Designing a minibinder against an L,D-TPase catalytic domain-containing protein

Our target is an L,D-TPase catalytic domain-containing protein from Alphaproteobacteria.

Target sequence: MIFTATSDGRIDIAGREAACVLGRSGVLPAADKREGDGASPLGVWPLRRVLYRPDREAPPATGLPVVALKPDDGWCDAPGDPAYNRPVRLPYPASAEQMWREDRVYDLVVILGHNDDPPVSPMGSAIFLHLVQPDRSATAGCVAVSREDMLDLLARARPGDALAILPATPL

Starting minibinder sequence: NDDDDAANANYSPAERRERRRLFRQVMLRMMREEGHEREYERMFGGRTDDQPDPDADRFLNRHGDFVESYMRQ

This is the structural model for those sequences.
């Protein structure tokens, strides 16, 4: 199954249209994306697995692999590092995002197959599908949905399914 | 049913085959460029242009302009 997010802030979940939020810089072709550019990568990205906050969420009902987050889970975003765009254990000697956030946006987070096989520096890192902020502010390149829509997507998702990120208007 | 079923009713079988073929060509090109050809084969392998594909039909009905524009590049 392909779930489809468009640059106008819409996502198709098995025929149901919902709202989503994308990168503050809009969308870019994946070949043009660079670390820190604030853009969501156009393309078709496999759904790898879902991570969740076990102190805040039950394990989600899904066909995807499910992994409980830990407080010391990190994600390396340092271009040139051997673990660029890969999970690491915190503290880490290079730049890494803390996955155990104070806000709720990673209470449910889907790892996407963007720049991951293998990762290429500096083509972008940490592009996930996650939960929206309460104010629905733009992301740094991730796609964000409501908790309700995330749970609906996860209930339908199976290994080999993908999120497509497309422009709202033809190129 | 929804708007997708109504839109599908407006196409001949031959037109729907051609639209599905174009969709698969776009998906292959996009996924191959990013190293995901194996995922493409898993998703679309064994499908033909003559077989119903609800994901493809939904995508074409909603994003046909994108498919056409992308293939012109």
């Amino acid at each position: 199954m392909i779930f489809t997010a468009t640059s106008d802030g819409r996502i198709d979940i098995a025929g149901r249209e919902a709202a989503c939020v994308l990168g503050r810089s809009g969308v870019l072709p994946a070949a043009d994306k660079r670390e820190g550019d604030g853009a969501s990568p156009l393309g078709v990205w496999p759904l790898r697995r879902v991570l969740y906050r076990p102190d805040r969420e039950a394990p989600p009902a899904t066909g995807l692999p499910v992994v409980a987050l830990k407080p010391d889970d990190g994600w390396c975003d340092a271009p040139g590092d051997p673990a660029y765009n890969r999970p690491v254990r915190l503290p880490y000697p290079a730049s890494a995002e803390q996955m155990w956030r104070e806000d709720r946006v990673y209470d449910l987070v889907v790892i996407l197959g963007h720049n991951d096989d293998p990762p290429v520096s500096p083509m972008g890192s940490a592009i996930f599908l996650h939960l929206v902020q309460p104010d629905r502010s733009a992301t740094a390149g991730c796609v964000a949905v409501s908790r309700e829509d995330m749970l609906d997507l996860l209930a339908r998702a199976r290994p080999g399914d993908a999120l497509a990120i497309l422009p709202a208007t033809p190129l | 049913n929804d708007d997708d079923d109504a839109a599908n009713a407006n196409y001949s079988p031959a037109e729907r085959r051609e639209r599905r073929r174009l969709f698969r060509q776009v998906m292959l090109r996009m996924m191959r460029e990013e190293g995901h050809e194996r995922e493409y084969e898993r998703m679309f392998g064994g499908r033909t242009d003559d077989q119903p594909d609800p994901d493809a039909d939904r995508f074409l009905n909603r994003h046909g302009d994108f498919v056409e524009s992308y293939m012109r590049q």

Every structure and outcome here is computed rather than measured, with each effect judged by comparing predicted interfaces.

Trial 1. We begin with two binder substitutions, Met31Arg in helix 2 and Asp65Ile in helix 4. Met31 rests against the target's Val44, and Asp65 against its Pro170. The pair is predicted to destabilize the complex greatly, so we keep the starting design. The binder can no longer be placed reliably. A charge beside nonpolar Val44 is a plausible cause, though either change could be responsible.

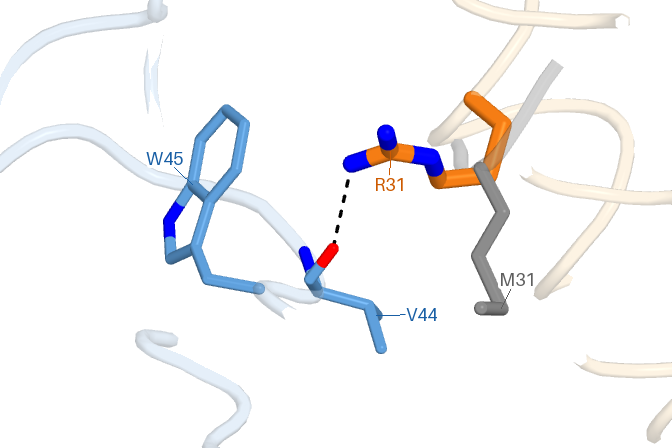
Met31Arg near target Val44 and Trp45, with the old side chain in gray, the new one in orange and target residues in blue. Only one of the repeated predictions is pictured each time, with dashes for its possible hydrogen bonds; the text follows the consensus of the predictions, so the two can differ.

Trial 2. Now take Glu34Gln and Phe59Met. The binder's Glu34 lies against target Trp45, and its Phe59 against target Leu166. The modelled interface improves, and both substitutions are carried forward. Gln34 touches target Gly43 as well as Trp45 and hydrogen-bonds to the backbone of Val44, while Met59 stays on Leu166. Elsewhere, binder Asp55 picks up target Ile2. The added contacts may explain the gain, but we cannot credit either substitution alone.

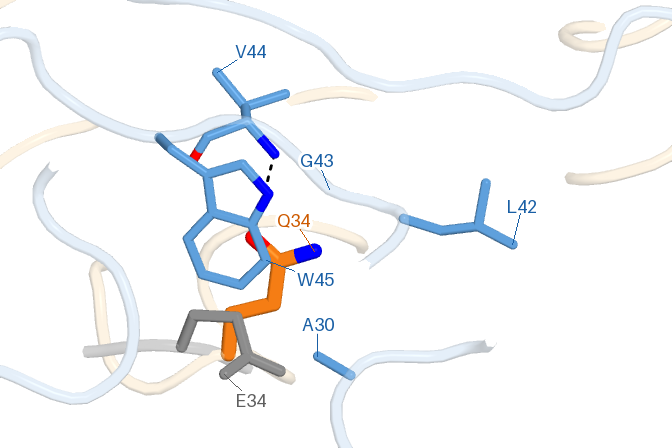
Glu34Gln with target Gly43, Val44 and Trp45.

Trial 3. Arg62Tyr and Phe66Ile both fall in helix 4. Arg62 forms a salt bridge with target Asp12 and a hydrogen bond to the Gly15 backbone, while Phe66 covers target Leu166 and Pro167. This combination is expected to hurt, and we set it aside. Tyr62 keeps the hydrogen bond but has no charge for the salt bridge. Ile66 leaves Leu166 and lies along target Pro167 to Thr169. Either loss could matter.

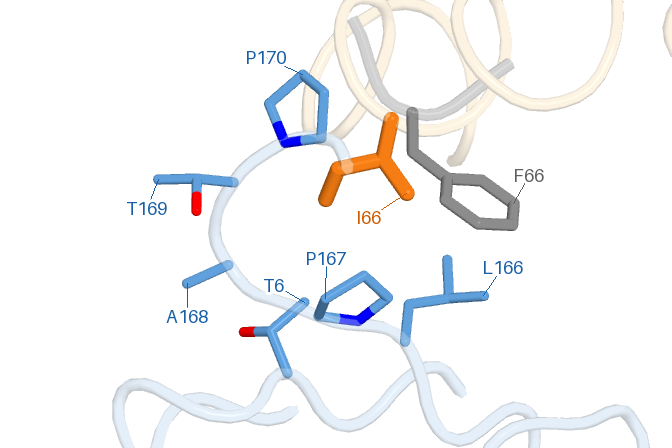
Phe66Ile beside the target stretch from Leu166 to Pro170.

Trial 4. Gln34Glu restores the original residue at the binder's contact with target Gly43, Val44 and Trp45, and Ser69Ala trims a residue touching target Pro170. The modelled interface is essentially unchanged, so the best design so far stands. Glu34 makes the Val44 hydrogen bond too, and Ala69 only grazes Pro170. Unless the two effects cancel, position 34 seems to accept either an amide or an acid.

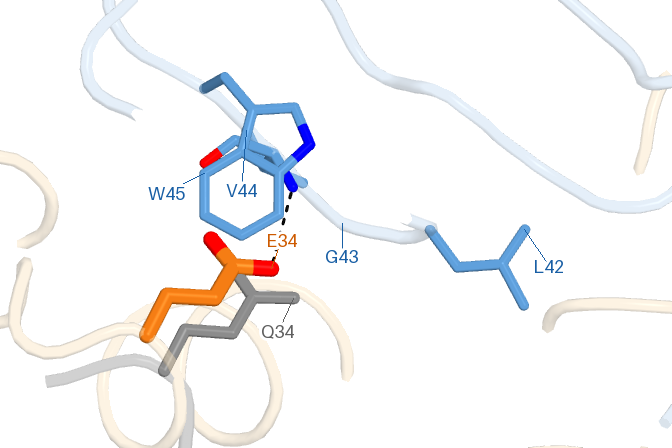
Gln34Glu alongside target Leu42 to Trp45.

Trial 5. Consider Met43Lys with Phe66Trp. Met43, in helix 3, contacts target Ile2 and Asp161, and Phe66 sits on target Leu166 and Pro167. The modelled interface deteriorates sharply, and neither change is kept. No dependable arrangement of the complex emerges. Lysine may sit poorly against the hydrophobic Ile2, or tryptophan may be too bulky for its site.

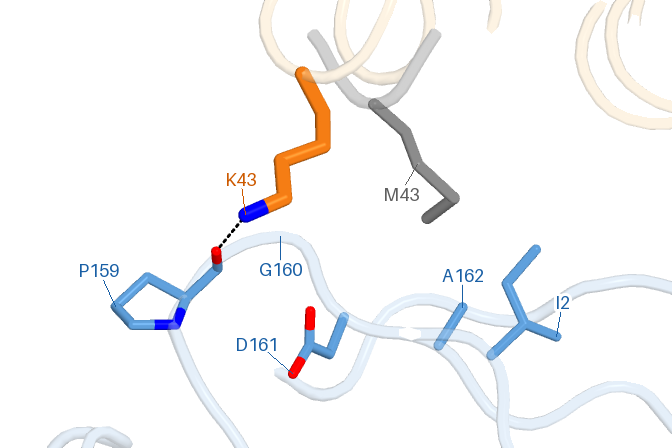
Met43Lys with target Ile2 and Pro159 to Ala162.

Trial 6. Arg38His and Phe44Gln alter helix 3, where Arg38 pairs with target Asp117 and Phe44 leans on target Ile2. Together they are expected to hurt badly, and both are dropped. The binder's position is too uncertain to read contacts from. Chemically, a mostly neutral histidine is a poor partner for aspartate, and glutamine offers Ile2 less nonpolar surface, so both may contribute.

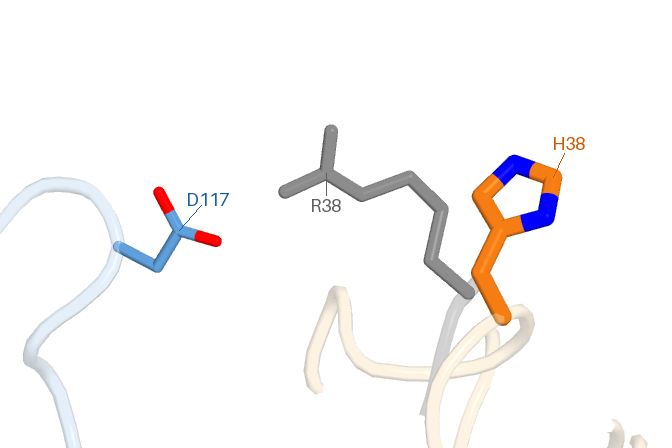
Arg38His and target Asp117.

Trial 7. Next come His36Asn and Arg58Trp. His36, in helix 3, touches target Trp45 and hydrogen-bonds to the Gly113 backbone, while Arg58, in helix 4, meets target Ala14. The prediction is a much less stable complex, so the pair is discarded. Asn36 merely brushes target Val44 and Trp45, without the hydrogen bond, and Trp58 lies on target Gly15. The binder may have shifted, but this trial cannot tell us which substitution is responsible.

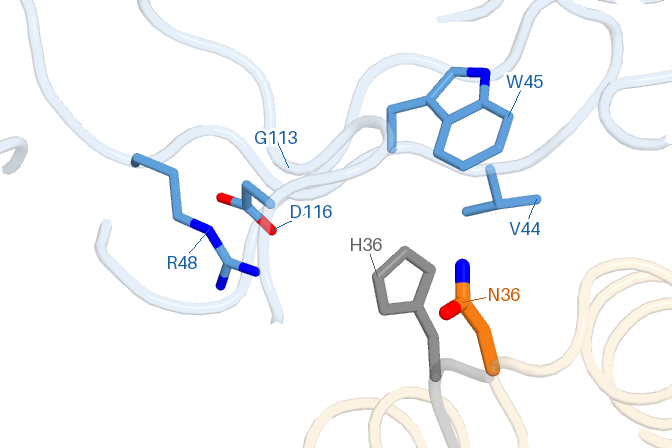
His36Asn among target Val44, Trp45 and Gly113.

Trial 8. Phe44Ile and Phe66Trp replace two binder phenylalanines, the first on target Ile2 and the second on target Leu166 and Pro167. We see a large deterioration in the modelled interface, and both phenylalanines stay. There is no trustworthy placement to inspect. Since both replacements are hydrophobic, shape or size probably matters. Trp66 also appears in trial 5, which makes it a suspect without isolating it.

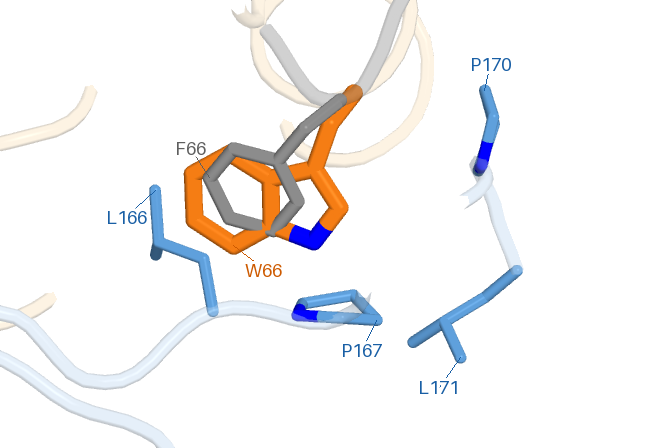
Phe66Trp near target Leu166, Pro167, Pro170 and Leu171.

Trial 9. Here is a single substitution, Asp55Met, in helix 4. Asp55 lies against target Met1 and Ile2 and hydrogen-bonds to the Ile2 backbone. The change is predicted to destabilize the complex severely, and we retain the aspartate. The binder finds no well-defined position. Methionine cannot match a carboxylate as a hydrogen-bond acceptor, so the likely cost is an anchor at the target's N terminus.

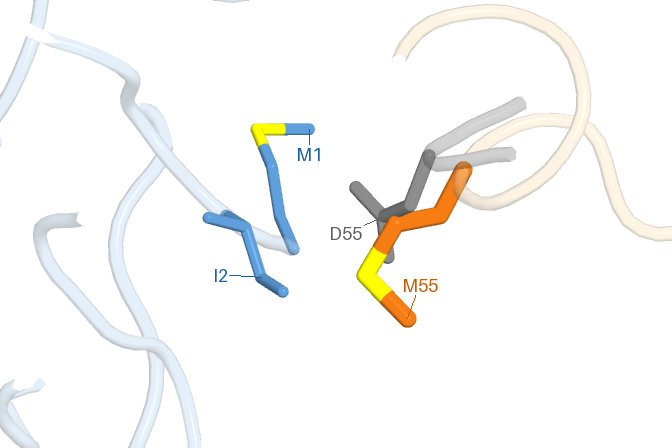
Asp55Met beside target Met1 and Ile2.

Trial 10. Back in helix 3, we have Glu39Asp and Met43Leu. Glu39 touches target Pro46 and forms a salt bridge with Arg48, close to the like-charged Asp117. Met43 contacts target Ile2 and Asp161. The pair is expected to help, and it joins the best design so far. Asp39 keeps the same neighbours, including Asp117. Leu43 holds Ile2 and trades Asp161 for target Met1, while binder Arg42 gains target Pro159 and Gly160. Shorter side chains may let the helix settle more snugly.

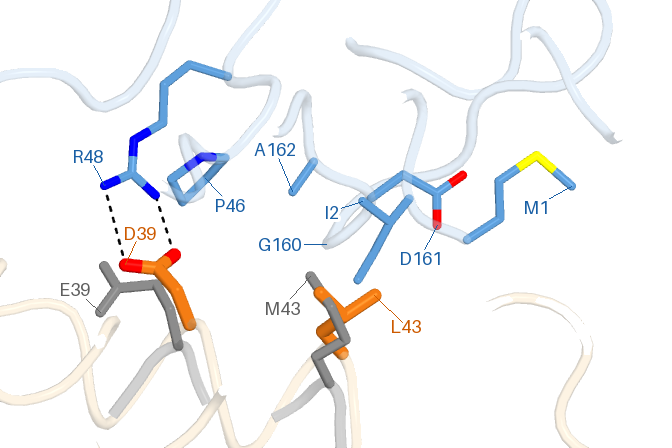
Met43Leu and Glu39Asp with target Met1, Ile2, Pro46, Arg48 and Asp161.

Trial 11. His36Asn returns, this time alone. In the current design, His36 rests on target Pro46 and hydrogen-bonds to the Gly113 backbone. The substitution is predicted to stabilize the complex, and we keep it. Asn36 makes the same contacts, so they do not explain the gain. Looking back, suspicion in trial 7 now falls on Arg58Trp, although the surrounding binder has changed since then.

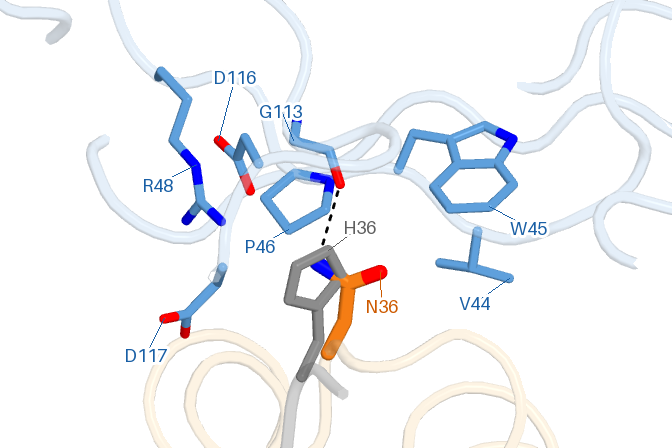
His36Asn with target Trp45, Pro46 and Gly113.

Trial 12. Asp39Gln and Arg58Asn exchange two charged residues for amides. Asp39 touches target Pro46 and pairs with Arg48, while Arg58 touches target Ala14 and, in this design, pairs with Asp12. The modelled interface deteriorates markedly, and the charged residues remain. Both salt bridges vanish in the variant. Gln39 instead bonds to the backbone of target Gly160, and Asn58 hardly reaches the target. Binder Asn36 loses its hydrogen bond and Leu43 its packing, which suggests that one or both charge pairs help position the binder.

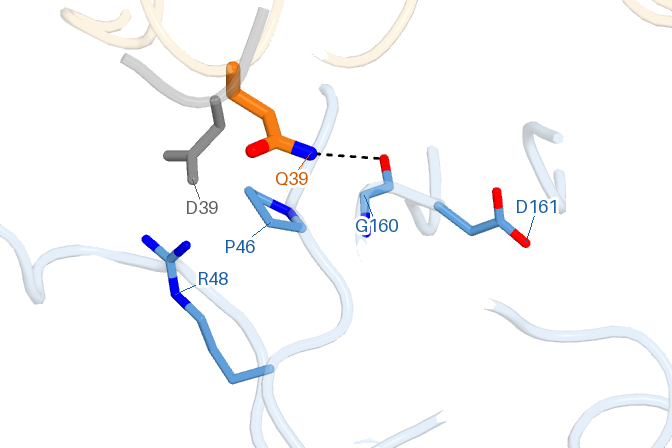
Asp39Gln among target Pro46, Arg48, Gly160 and Asp161.

Trial 13. Met31His changes only the helix 2 methionine at position 31, which lies on target Val44. It is expected to hurt a great deal and is not adopted. His31 still touches Val44, but binder Gln34 loses its packing there, and Asn36 lets go of target Pro46 and Gly113. A rigid, polar ring probably fits less well than flexible methionine and disturbs its neighbours.

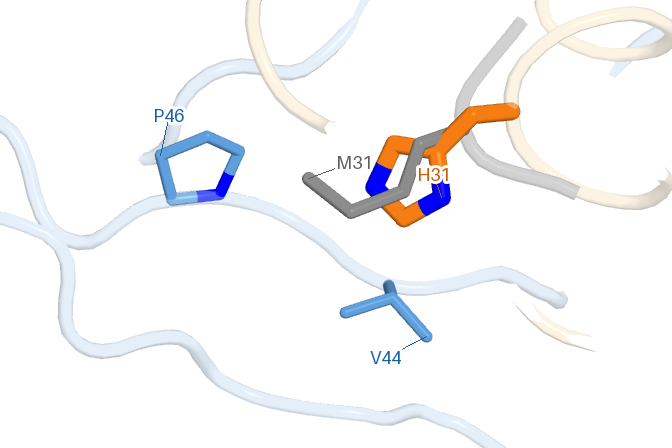
Met31His near target Val44 and Pro46.

Trial 14. Val26Phe and Met27Ile sit earlier in helix 2. Val26 has no consistent contact with the target, and Met27 only skims target Ile2 and Val44. With these two, the modelled interface improves, so both go forward. Ile27 now packs against Ile2 and Val44. Phe26 just reaches target Leu166, which binder Met30 also picks up. Fuller hydrophobic packing is the likely reason, though each substitution's share is unknown.

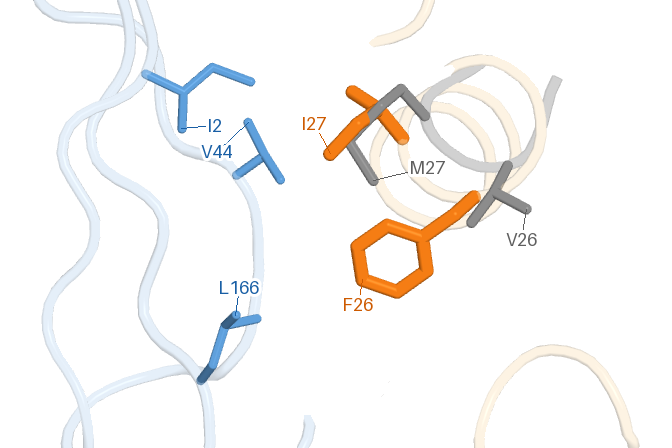
Met27Ile and Val26Phe with target Ile2, Val44 and Leu166.

Trial 15. Met31Val comes with Asn36His. Met31 contacts target Val44, while Asn36 touches target Pro46 and bonds to the Gly113 backbone. A large destabilization is predicted, and the best design so far is retained. Val31 makes no lasting contact, and His36 keeps the hydrogen bond but moves to target Trp45. Binder Ile27 loses Val44, and Leu43 loses target Ile2. Valine is probably too short, and trial 11 suggests that histidine adds to the cost.

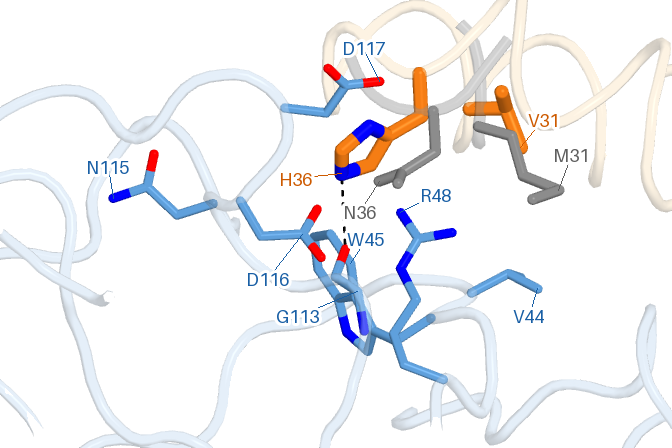
Asn36His and Met31Val near target Val44, Trp45 and Gly113.

The best design overall is the one from trial 14, carrying Val26Phe, Met27Ile, Glu34Gln, His36Asn, Glu39Asp, Met43Leu and Phe59Met. Its modelled interface is far better than the starting one and is predicted with confidence.

Final sequence: NDDDDAANANYSPAERRERRRLFRQFILRMMREQGNERDYERLFGGRTDDQPDPDADRMLNRHGDFVESYMRQ

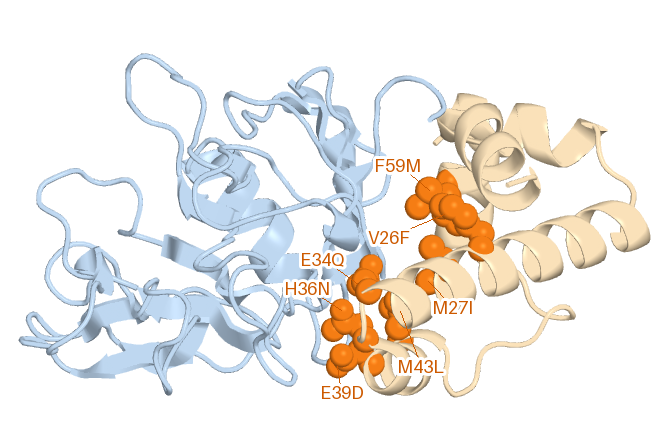
The whole final complex, with the target in pale blue, the binder in pale orange and side chains that differ from the start as orange spheres.

So what does this target want from a binder? The predictions favor nonpolar cover over its Ile2, Val44 and Leu166. The binder supplies Ile27, Leu43 and Phe44 for the first, Ile27, Met30 and Met31 for the second, and chiefly Met30, Met59 and Phe66 for the third. They also favor polar residues that bond to the target's backbone: Gln34, or glutamate there, to Val44, Asn36 to Gly113, Asp55 to Ile2 and Arg62 to Gly15. Complementary charges complete the interface, with binder Arg38, Asp39 and Arg62 facing target Asp117, Arg48 and Asp12, respectively.

The clearest things to avoid, each tested alone, are histidine in place of the binder's long, flexible Met31 and methionine in place of its hydrogen-bonding Asp55. With less certainty, because these changes come in pairs, the predictions disfavor shortening position 31, putting charged or polar side chains at 31, 43 or 44, reshaping the phenylalanines at 44 and 66, and removing the charges at 38, 39, 58 or 62.